# A nanobody on the loops of an archaeal kinase

The surface covered by this nanobody consisted mostly of loops, with a little strand and helix alongside. It belonged to an archaeal [5-(aminomethyl)furan-3-yl]methyl phosphate kinase, the target.

Target sequence: MFVVKFGGSLIDCARDVVSDLADYADRSKQCILLVPGGGIFADMVRNVDARMHLSSDASHWMALLAMEQYGLLLCDGTGASSVRGKPDGNGVFVLLPYHLFCMEDRMEQHSWDVTGDTIAAWIANKYKYNFIKATDVQGIYIKEDVVEEICASKLSGLDTCVDRALPGFLLTNGLTCRVVCGLRAEPIITAIEQDRGGTLIKNC

Starting nanobody: QVQLVESGGALVQPGGSLRLSCAASGFTYRPGLMRWYRQAPGKEREWVAGMYVSNGQTSYEDSVKGRFTISRDDARNTVYLQMNSLKPEDTAVYYCNVVSAYSYWGQGTQVTVSS

Predicted starting complex, target first:
Amino acid sequence: MFVVKFGGSLIDCARDVVSDLADYADRSKQCILLVPGGGIFADMVRNVDARMHLSSDASHWMALLAMEQYGLLLCDGTGASSVRGKPDGNGVFVLLPYHLFCMEDRMEQHSWDVTGDTIAAWIANKYKYNFIKATDVQGIYIKEDVVEEICASKLSGLDTCVDRALPGFLLTNGLTCRVVCGLRAEPIITAIEQDRGGTLIKNC
Amino acid sequence: QVQLVESGGALVQPGGSLRLSCAASGFTYRPGLMRWYRQAPGKEREWVAGMYVSNGQTSYEDSVKGRFTISRDDARNTVYLQMNSLKPEDTAVYYCNVVSAYSYWGQGTQVTVSS
Repeated sequence: MFVVKFGGSLIDCARDVVSDLADYADRSKQCILLVPGGGIFADMVRNVDARMHLSSDASHWMALLAMEQYGLLLCDGTGASSVRGKPDGNGVFVLLPYHLFCMEDRMEQHSWDVTGDTIAAWIANKYKYNFIKATDVQGIYIKEDVVEEICASKLSGLDTCVDRALPGFLLTNGLTCRVVCGLRAEPIITAIEQDRGGTLIKNC
Repeated sequence: QVQLVESGGALVQPGGSLRLSCAASGFTYRPGLMRWYRQAPGKEREWVAGMYVSNGQTSYEDSVKGRFTISRDDARNTVYLQMNSLKPEDTAVYYCNVVSAYSYWGQGTQVTVSS
């Protein structure tokens, strides 16, 4: 069972990639839970915050609603189904996270550092699912090259393709995350089937 | 066909400022990572600054922190390097690097800091 954080920057290929994942999940009898990023929808929330100086609470809830907007795009014509909690059965499911967080104890802080990555990690930890991040680069770059593996502790204080809060969350909760390119379905499928590709963020 | 065109390299005096530009075209998908590198004569190419498109996070090599700023114009698909308080050791050819499905390089622009 897999949580895949599906990056908002993938919007231009998103429905094609999700369609391919849905076909794969049907053939392979897999359950794949996509946690949508915020994408251009979250960018609008950031623009409003910059102009109107939103409270941290307002920004947090508006960011969750932005994730739902992107999530509905991921479902549109792709064969993926939206869910508001743990999926049941096989296929591709897209989490609409707003109501889940209304009913749960919220995360420790409401800030822009607590974004799609830590929400997806929290869901993976809650459901005991494997955690993959699909993004618009091949993995985590150190200097010129994608690294195959990296300790989460080494990511602390680095600015990479993962959100600043993610390394600390992984360490605190004993989690790993595999970061792969999501411009095509193939790197995601390879991560699911072979536990390979991109960058593995290790709990160390 | 992906193309990267750097511009803005010049001769400047120590303490001066310069802004480099890199215009990117020919991508099927917007680049996910935009970086600046430099290479001084007889030295290896070194990373200077980087920016992730997905979350806007930036990073800098220690010797340029506080002096250089990487930025982006999404509408023009252009990345910039604002260089302030230039020193003779900043003299190099500056290269634009962008990452999408592959890593692509520009041909470079010469920056010379000399009195």

All structures and effects on binding described here were computed, with each interface judged from a prediction and none measured. Residues are numbered sequentially along each chain, without an antibody numbering scheme.

At the start, the nanobody's CDR1 touched target D12, C13, Y141 and L183, its CDR2 lay along target D159 to V162, and its CDR3 backbone hydrogen-bonded to target Q138. Every change was made in the nanobody, and each design was compared with its parent, the best design up to that point.

## The CDR2 and CDR3 contacts

The first design combined N55→T with A101→W, and predicted affinity rose sharply. In CDR2, T55 kept the asparagine's hydrogen bond to the backbone of target T160 and added packing against target C161 and V162. In CDR3, W101 kept the backbone hydrogen bond to target Q138, while its indole spread over target C181, L183, R184 and P187. Burial of this largely nonpolar patch plausibly helped, although neither change was tested alone. This design became the parent.

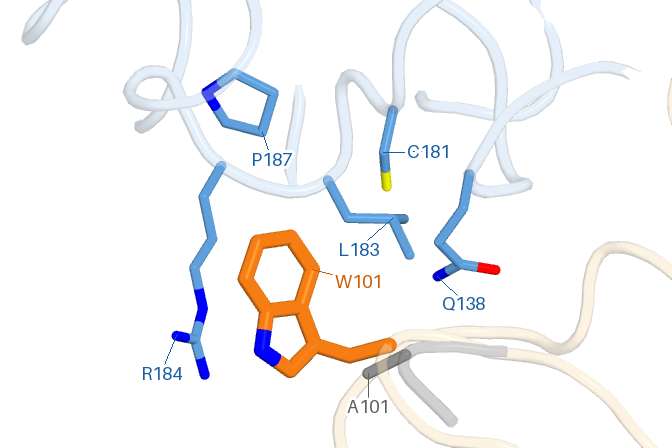
A101→W beside target Q138, C181, L183, R184 and P187, with the old side chain gray, the new one orange and target residues blue. Dashes in these pictures mark polar contacts in a single prediction; the text counts only contacts that most of the models share.

## Around target V137 and Y141

L33→W with S54→L was strongly disfavored by the calculation. In the parent, L33 of CDR1 rested against target Y141, and S54 of CDR2 only grazed target S9, T135, D136 and C161. The variant had no reliable binding pose, so crowding by the two larger side chains was only a possible explanation.

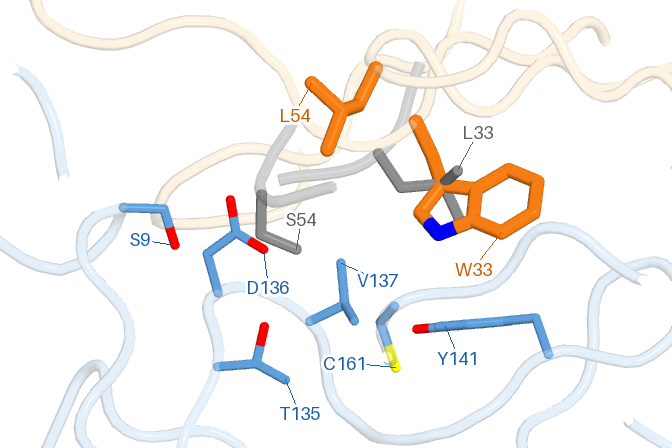
L33→W and S54→L near target S9, T135, D136, Y141 and C161.

Pairing G32→M with L33→Y also lowered predicted affinity greatly. G32 had lain just within reach of target D136 and V137, next to the leucine on target Y141. Both replacements demanded more room, and the complex could no longer be modelled with confidence.

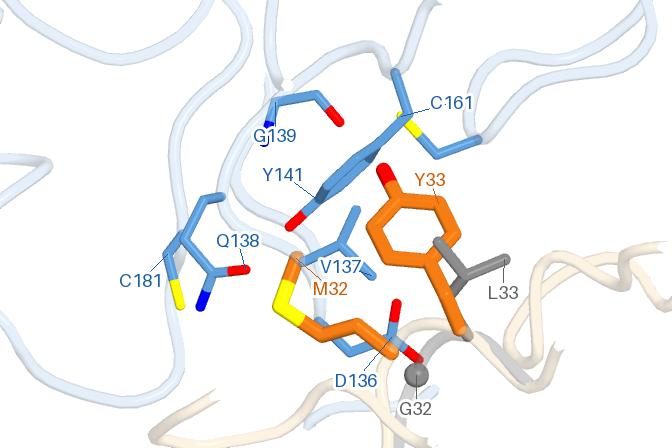
L33→Y and G32→M, overlaid on the parent's pose, near target D136, V137 and Y141.

## The edges of CDR2 and CDR1

Q57→G was predicted to strengthen binding. The CDR2 glutamine had packed against target D159 and R164 and hydrogen-bonded to the backbone of target T160 and V162, whereas glycine scarcely reached D159. Meanwhile, the nanobody's Y52 exchanged its contact with target D159 for one with V137. Removing the side chain may have let CDR2 settle differently, but the lost bonds alone would not have suggested a gain. G57 was carried forward.

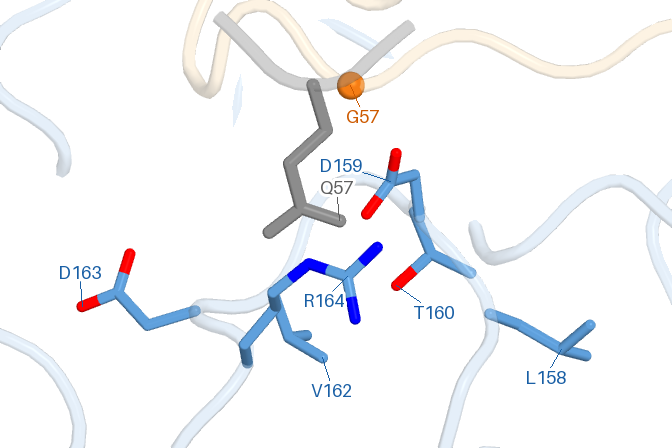
Q57→G beside target D159, T160, V162 and R164.

With R30→Y, predicted affinity was essentially unchanged. The CDR1 arginine had leaned on target S9, while the tyrosine only brushed target D12. This peripheral contact seemed to matter little, and the parent was retained.

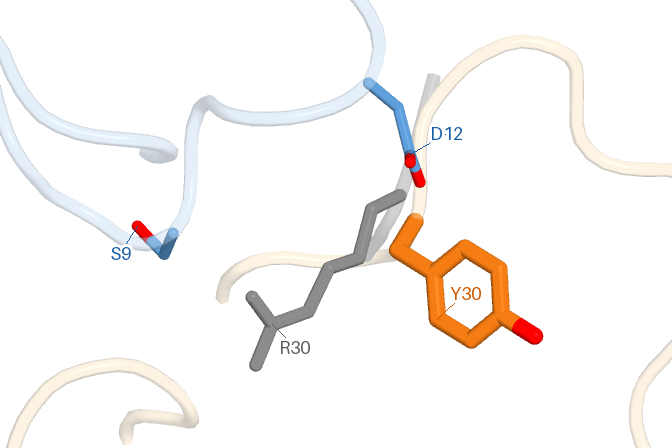
R30→Y near target S9 and D12.

## Along target Y141 and the T160 loop

L33→N together with S54→A was predicted to weaken binding greatly. Asparagine put a polar amide where leucine had met the ring of target Y141, and alanine removed the serine hydroxyl. No dependable pose emerged. Since neither side chain had grown, bulk could not explain every loss at these positions.

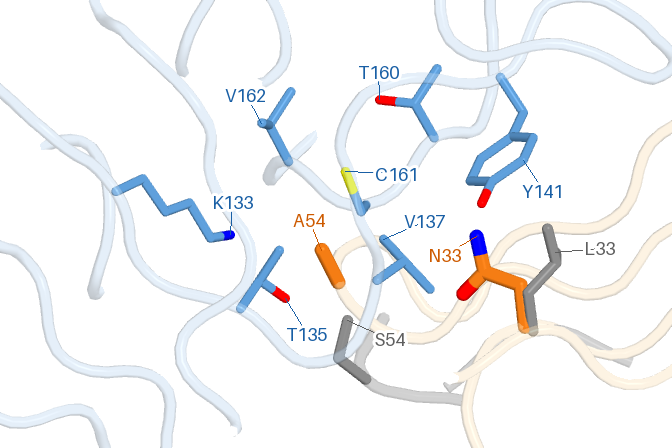
L33→N and S54→A, overlaid on the parent's pose, near target T135, V137, Y141 and C161.

L33→I, made alone, decreased predicted affinity. Isoleucine still packed against target Y141. Elsewhere, the nanobody's Y37 gained a hydrogen bond to target E144 and its Y29 lost packing with target R184. Because the two isomers differ in where they branch, the result suggested that this site required leucine's shape as well as its hydrophobicity.

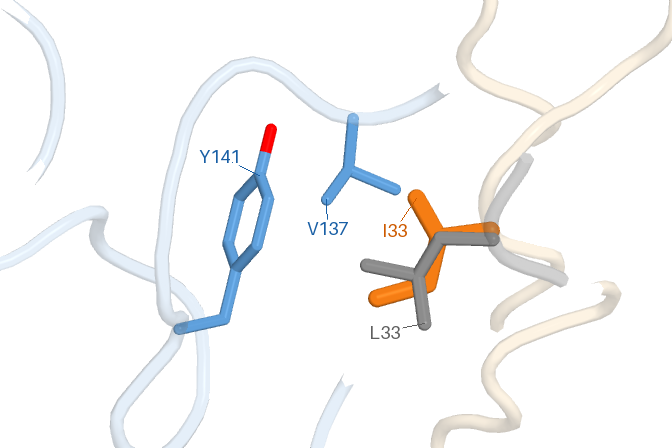
L33→I beside target V137 and Y141.

Predicted affinity fell steeply with Y52→M. This CDR2 tyrosine had bridged two target segments, packing against V137, T160 and C161 and hydrogen-bonding to the backbone of Y141. Methionine offered neither a flat ring nor a hydroxyl, a likely reason why the variant could not be placed with confidence.

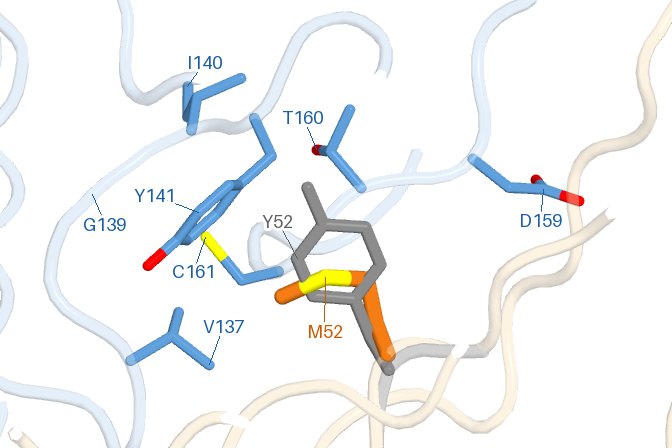
Y52→M, overlaid on the parent's pose, among target V137, Y141, T160 and C161.

## The lysine pair and the Q138 region

The calculation strongly disfavored S54→K combined with W101→V. K54 brought a positive charge close to target K5 and K133. V101 kept only the contact with target L183, giving up C181, R184, P187 and the backbone bond to Q138, and the nanobody shifted on the target. Repulsion and lost packing could both have contributed.

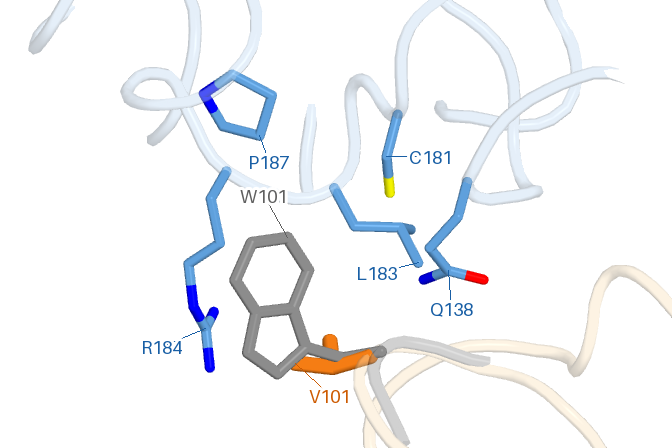
W101→V beside target Q138, C181, L183, R184 and P187.

G57→T with S100→Y brought a large fall in predicted affinity. Threonine restored a side chain near target D159, and tyrosine added bulk where the CDR3 backbone had bonded to target Q138. With no trustworthy pose, the effects of the two could not be traced.

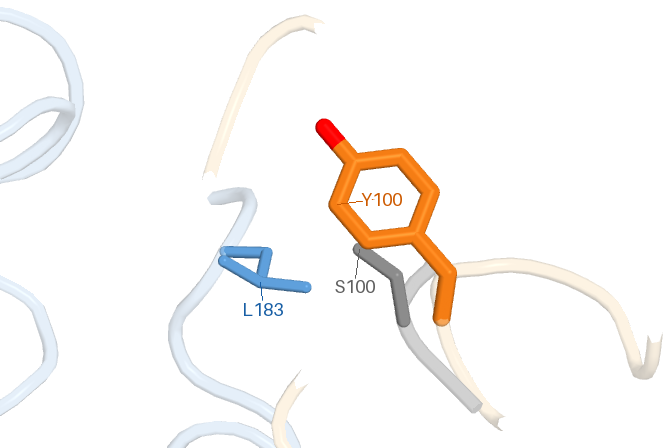
S100→Y near target L183.

S54→E with G57→S was predicted to weaken binding. Where serine had made only glancing contacts, E54 formed salt bridges with target K5 and K133, packed against target G7 and hydrogen-bonded to target S9, but it also approached the like-charged target D136. S57 packed against target D159. The nanobody's Y52 moved back onto D159, losing V137 and its bond to the Y141 backbone. The new salt bridges apparently did not repay these costs.

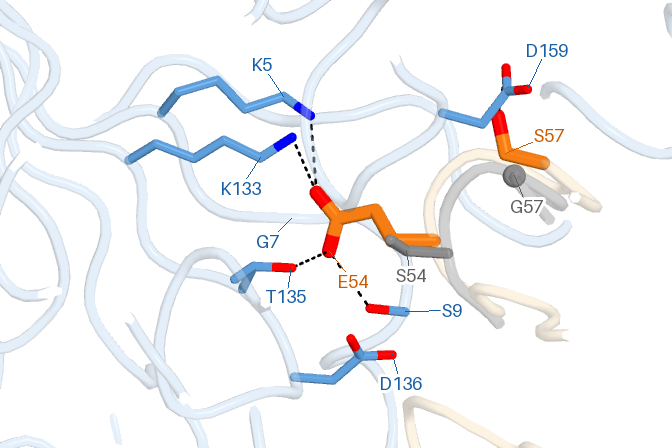
S54→E and G57→S near target K5, S9, K133, D136 and D159.

## Across CDR1 and CDR2

Predicted affinity dropped far below the parent's with Y29→F and G32→D. Y29 of CDR1 had packed against target L183 and R184, and phenylalanine kept its ring but not its hydroxyl. Aspartate introduced a negative charge near target D136. Repulsion was plausible, but the pose was too uncertain to confirm it.

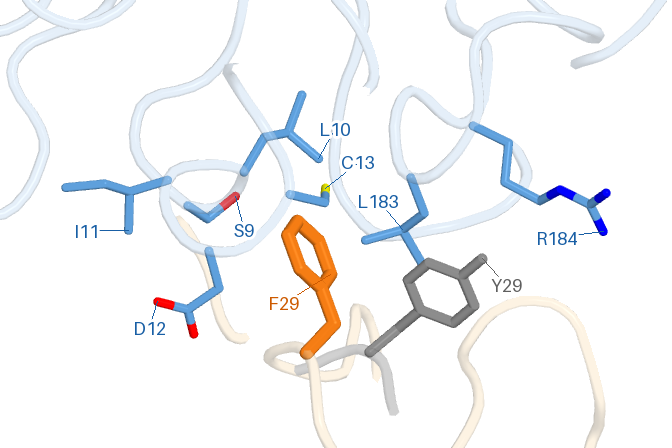
Y29→F, overlaid on the parent's pose, near target D12, C13, L183 and R184.

G32→I plus T55→I was heavily disfavored by the calculation, and again no convincing pose was found. Isoleucine at 55 lacked the hydroxyl of the threonine that had bonded to the target T160 backbone. At 32, a third replacement had now accompanied a large loss, suggesting little room there, though each had come with another change.

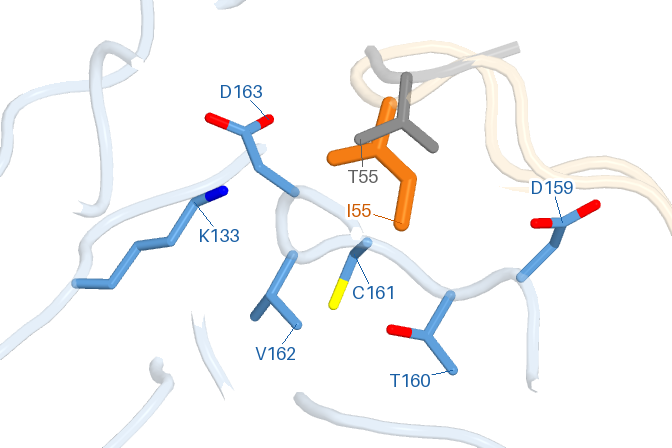
T55→I, overlaid on the parent's pose, beside target T160, C161 and V162.

L33→V with Y52→Q likewise caused a large decrease in predicted affinity. Valine shortened the side chain facing target Y141, and glutamine replaced the ring lying against target V137, T160 and C161. The binding geometry was left unresolved, perhaps because both supports in this region had been reduced at once.

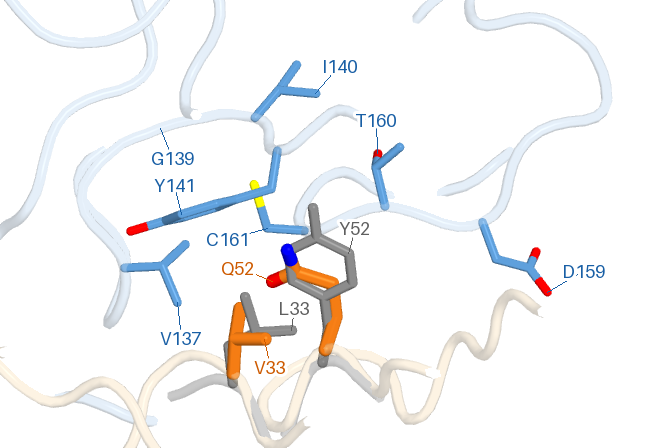
Y52→Q and L33→V, overlaid on the parent's pose, near target V137, Y141, T160 and C161.

## The margins of the interface

When V53→I was combined with Y102→D, predicted affinity increased. V53 of CDR2 had only skimmed target D136, I53 made no consistent contact, and position 102 of CDR3 had no stable contact in either form. The nanobody's Y29 traded packing with target R184 for packing with C13. These contacts did not explain the gain. Both changes passed into the new parent.

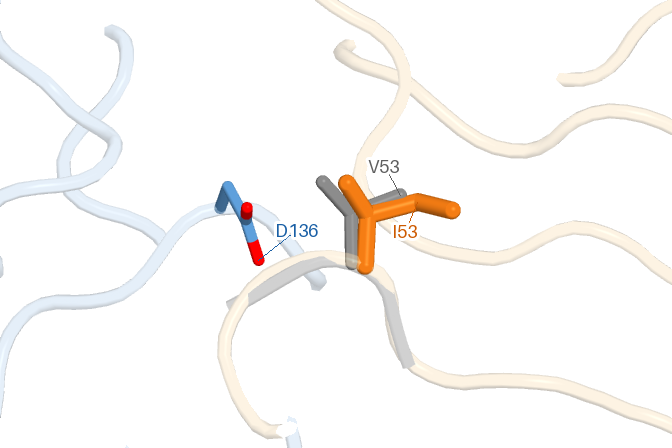
V53→I near target D136.

R30→Y with V99→L was disfavored by the calculation. Y30 lost the arginine's faint contacts with target S9 and D12. In CDR3, L99 packed against target Y141, which valine had hardly reached, but the nanobody's W101 lost its backbone bond to target Q138 and its Y29 lost a hydrogen bond to target R184. Since R30→Y had been neutral in an earlier parent, the leucine was the likelier cause.

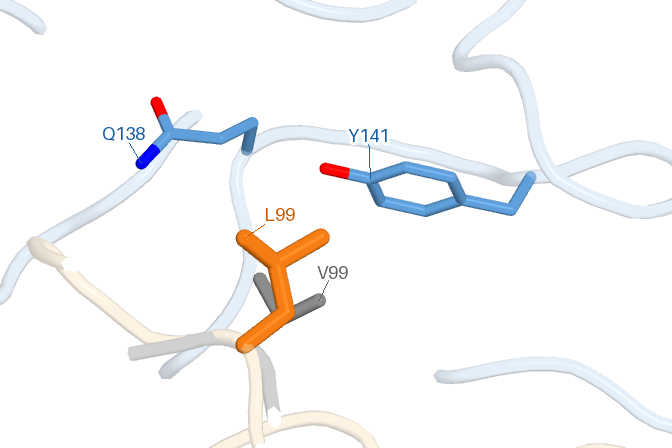
V99→L beside target Q138 and Y141.

## The sites of the nanobody's Y52 and Y29

Y52→K was predicted to weaken binding severely. In this parent, the tyrosine packed against target V137, Y141, T160 and C161 and bonded to the Y141 backbone. A flexible, charged chain was presumably a poor substitute in so nonpolar a site, and no credible pose remained.

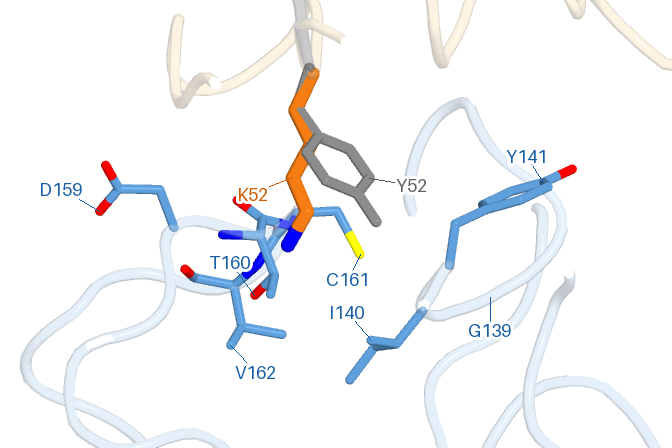
Y52→K, overlaid on the parent's pose, among target Y141, D159, T160 and C161.

Y29→M with Y52→W also reduced predicted affinity by a large margin. M29 still packed against target C13 and L183 but lost the hydrogen bond to target R184. W52 touched the same four target residues as the tyrosine, yet bonded to the backbone of target D159 instead of Y141. Preserved packing was not enough, which pointed to the tyrosines' hydrogen bonds or exact shapes, without showing which position mattered more.

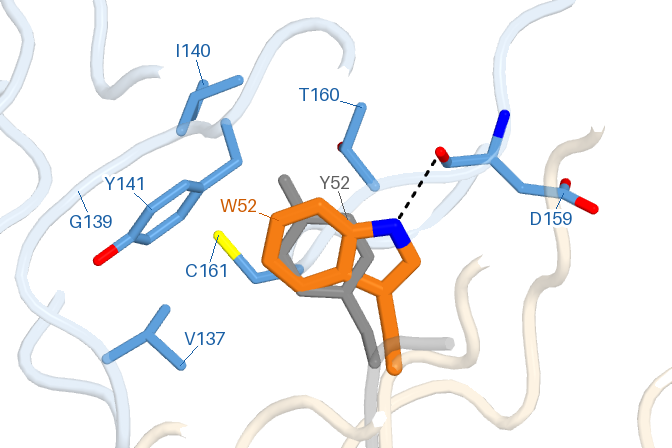
Y52→W among target V137, Y141, D159, T160 and C161.

## What the target wanted from a binder

The best design overall carried V53→I, N55→T, Q57→G, A101→W and Y102→D. Its predicted affinity was far above that of the starting nanobody, and its interface was modelled with confidence.

Final nanobody: QVQLVESGGALVQPGGSLRLSCAASGFTYRPGLMRWYRQAPGKEREWVAGMYISTGGTSYEDSVKGRFTISRDDARNTVYLQMNSLKPEDTAVYYCNVVSWDSYWGQGTQVTVSS

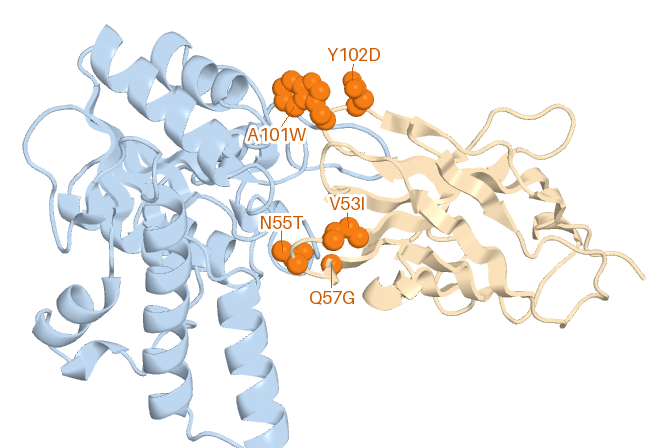
The final complex, with the target pale blue, the nanobody pale orange and the side chains that differ from the start as orange spheres.

The predictions favored a few well-fitted aromatic and aliphatic side chains, supported by hydrogen bonds that often involved backbone. Single changes gave the clearest evidence for tyrosine at nanobody position 52, between target Y141 and the T160 loop, for leucine at 33 against target Y141, and for glycine at 57.

Paired changes supported a broad tryptophan at 101 over target C181, L183, R184 and P187, threonine at 55 bonded to the target T160 backbone, and tyrosine at 29 reaching target C13, L183 and R184. The backbone of nanobody residues 100 and 101 held target Q138. The nanobody's R35, Y37, W47 and E61 completed the interface along target Y141 to E144, including a salt bridge from E61 to target K143, but were never varied.

The calculations argued against replacing the nanobody's L33 or Y52, even with similar residues. Less directly, they favored keeping G32, V99 and S100 small and retaining serine at 54, where either charge met a like charge on the target. Added contacts were best avoided when they came at the cost of the hydrogen bonds to target Q138 and Y141.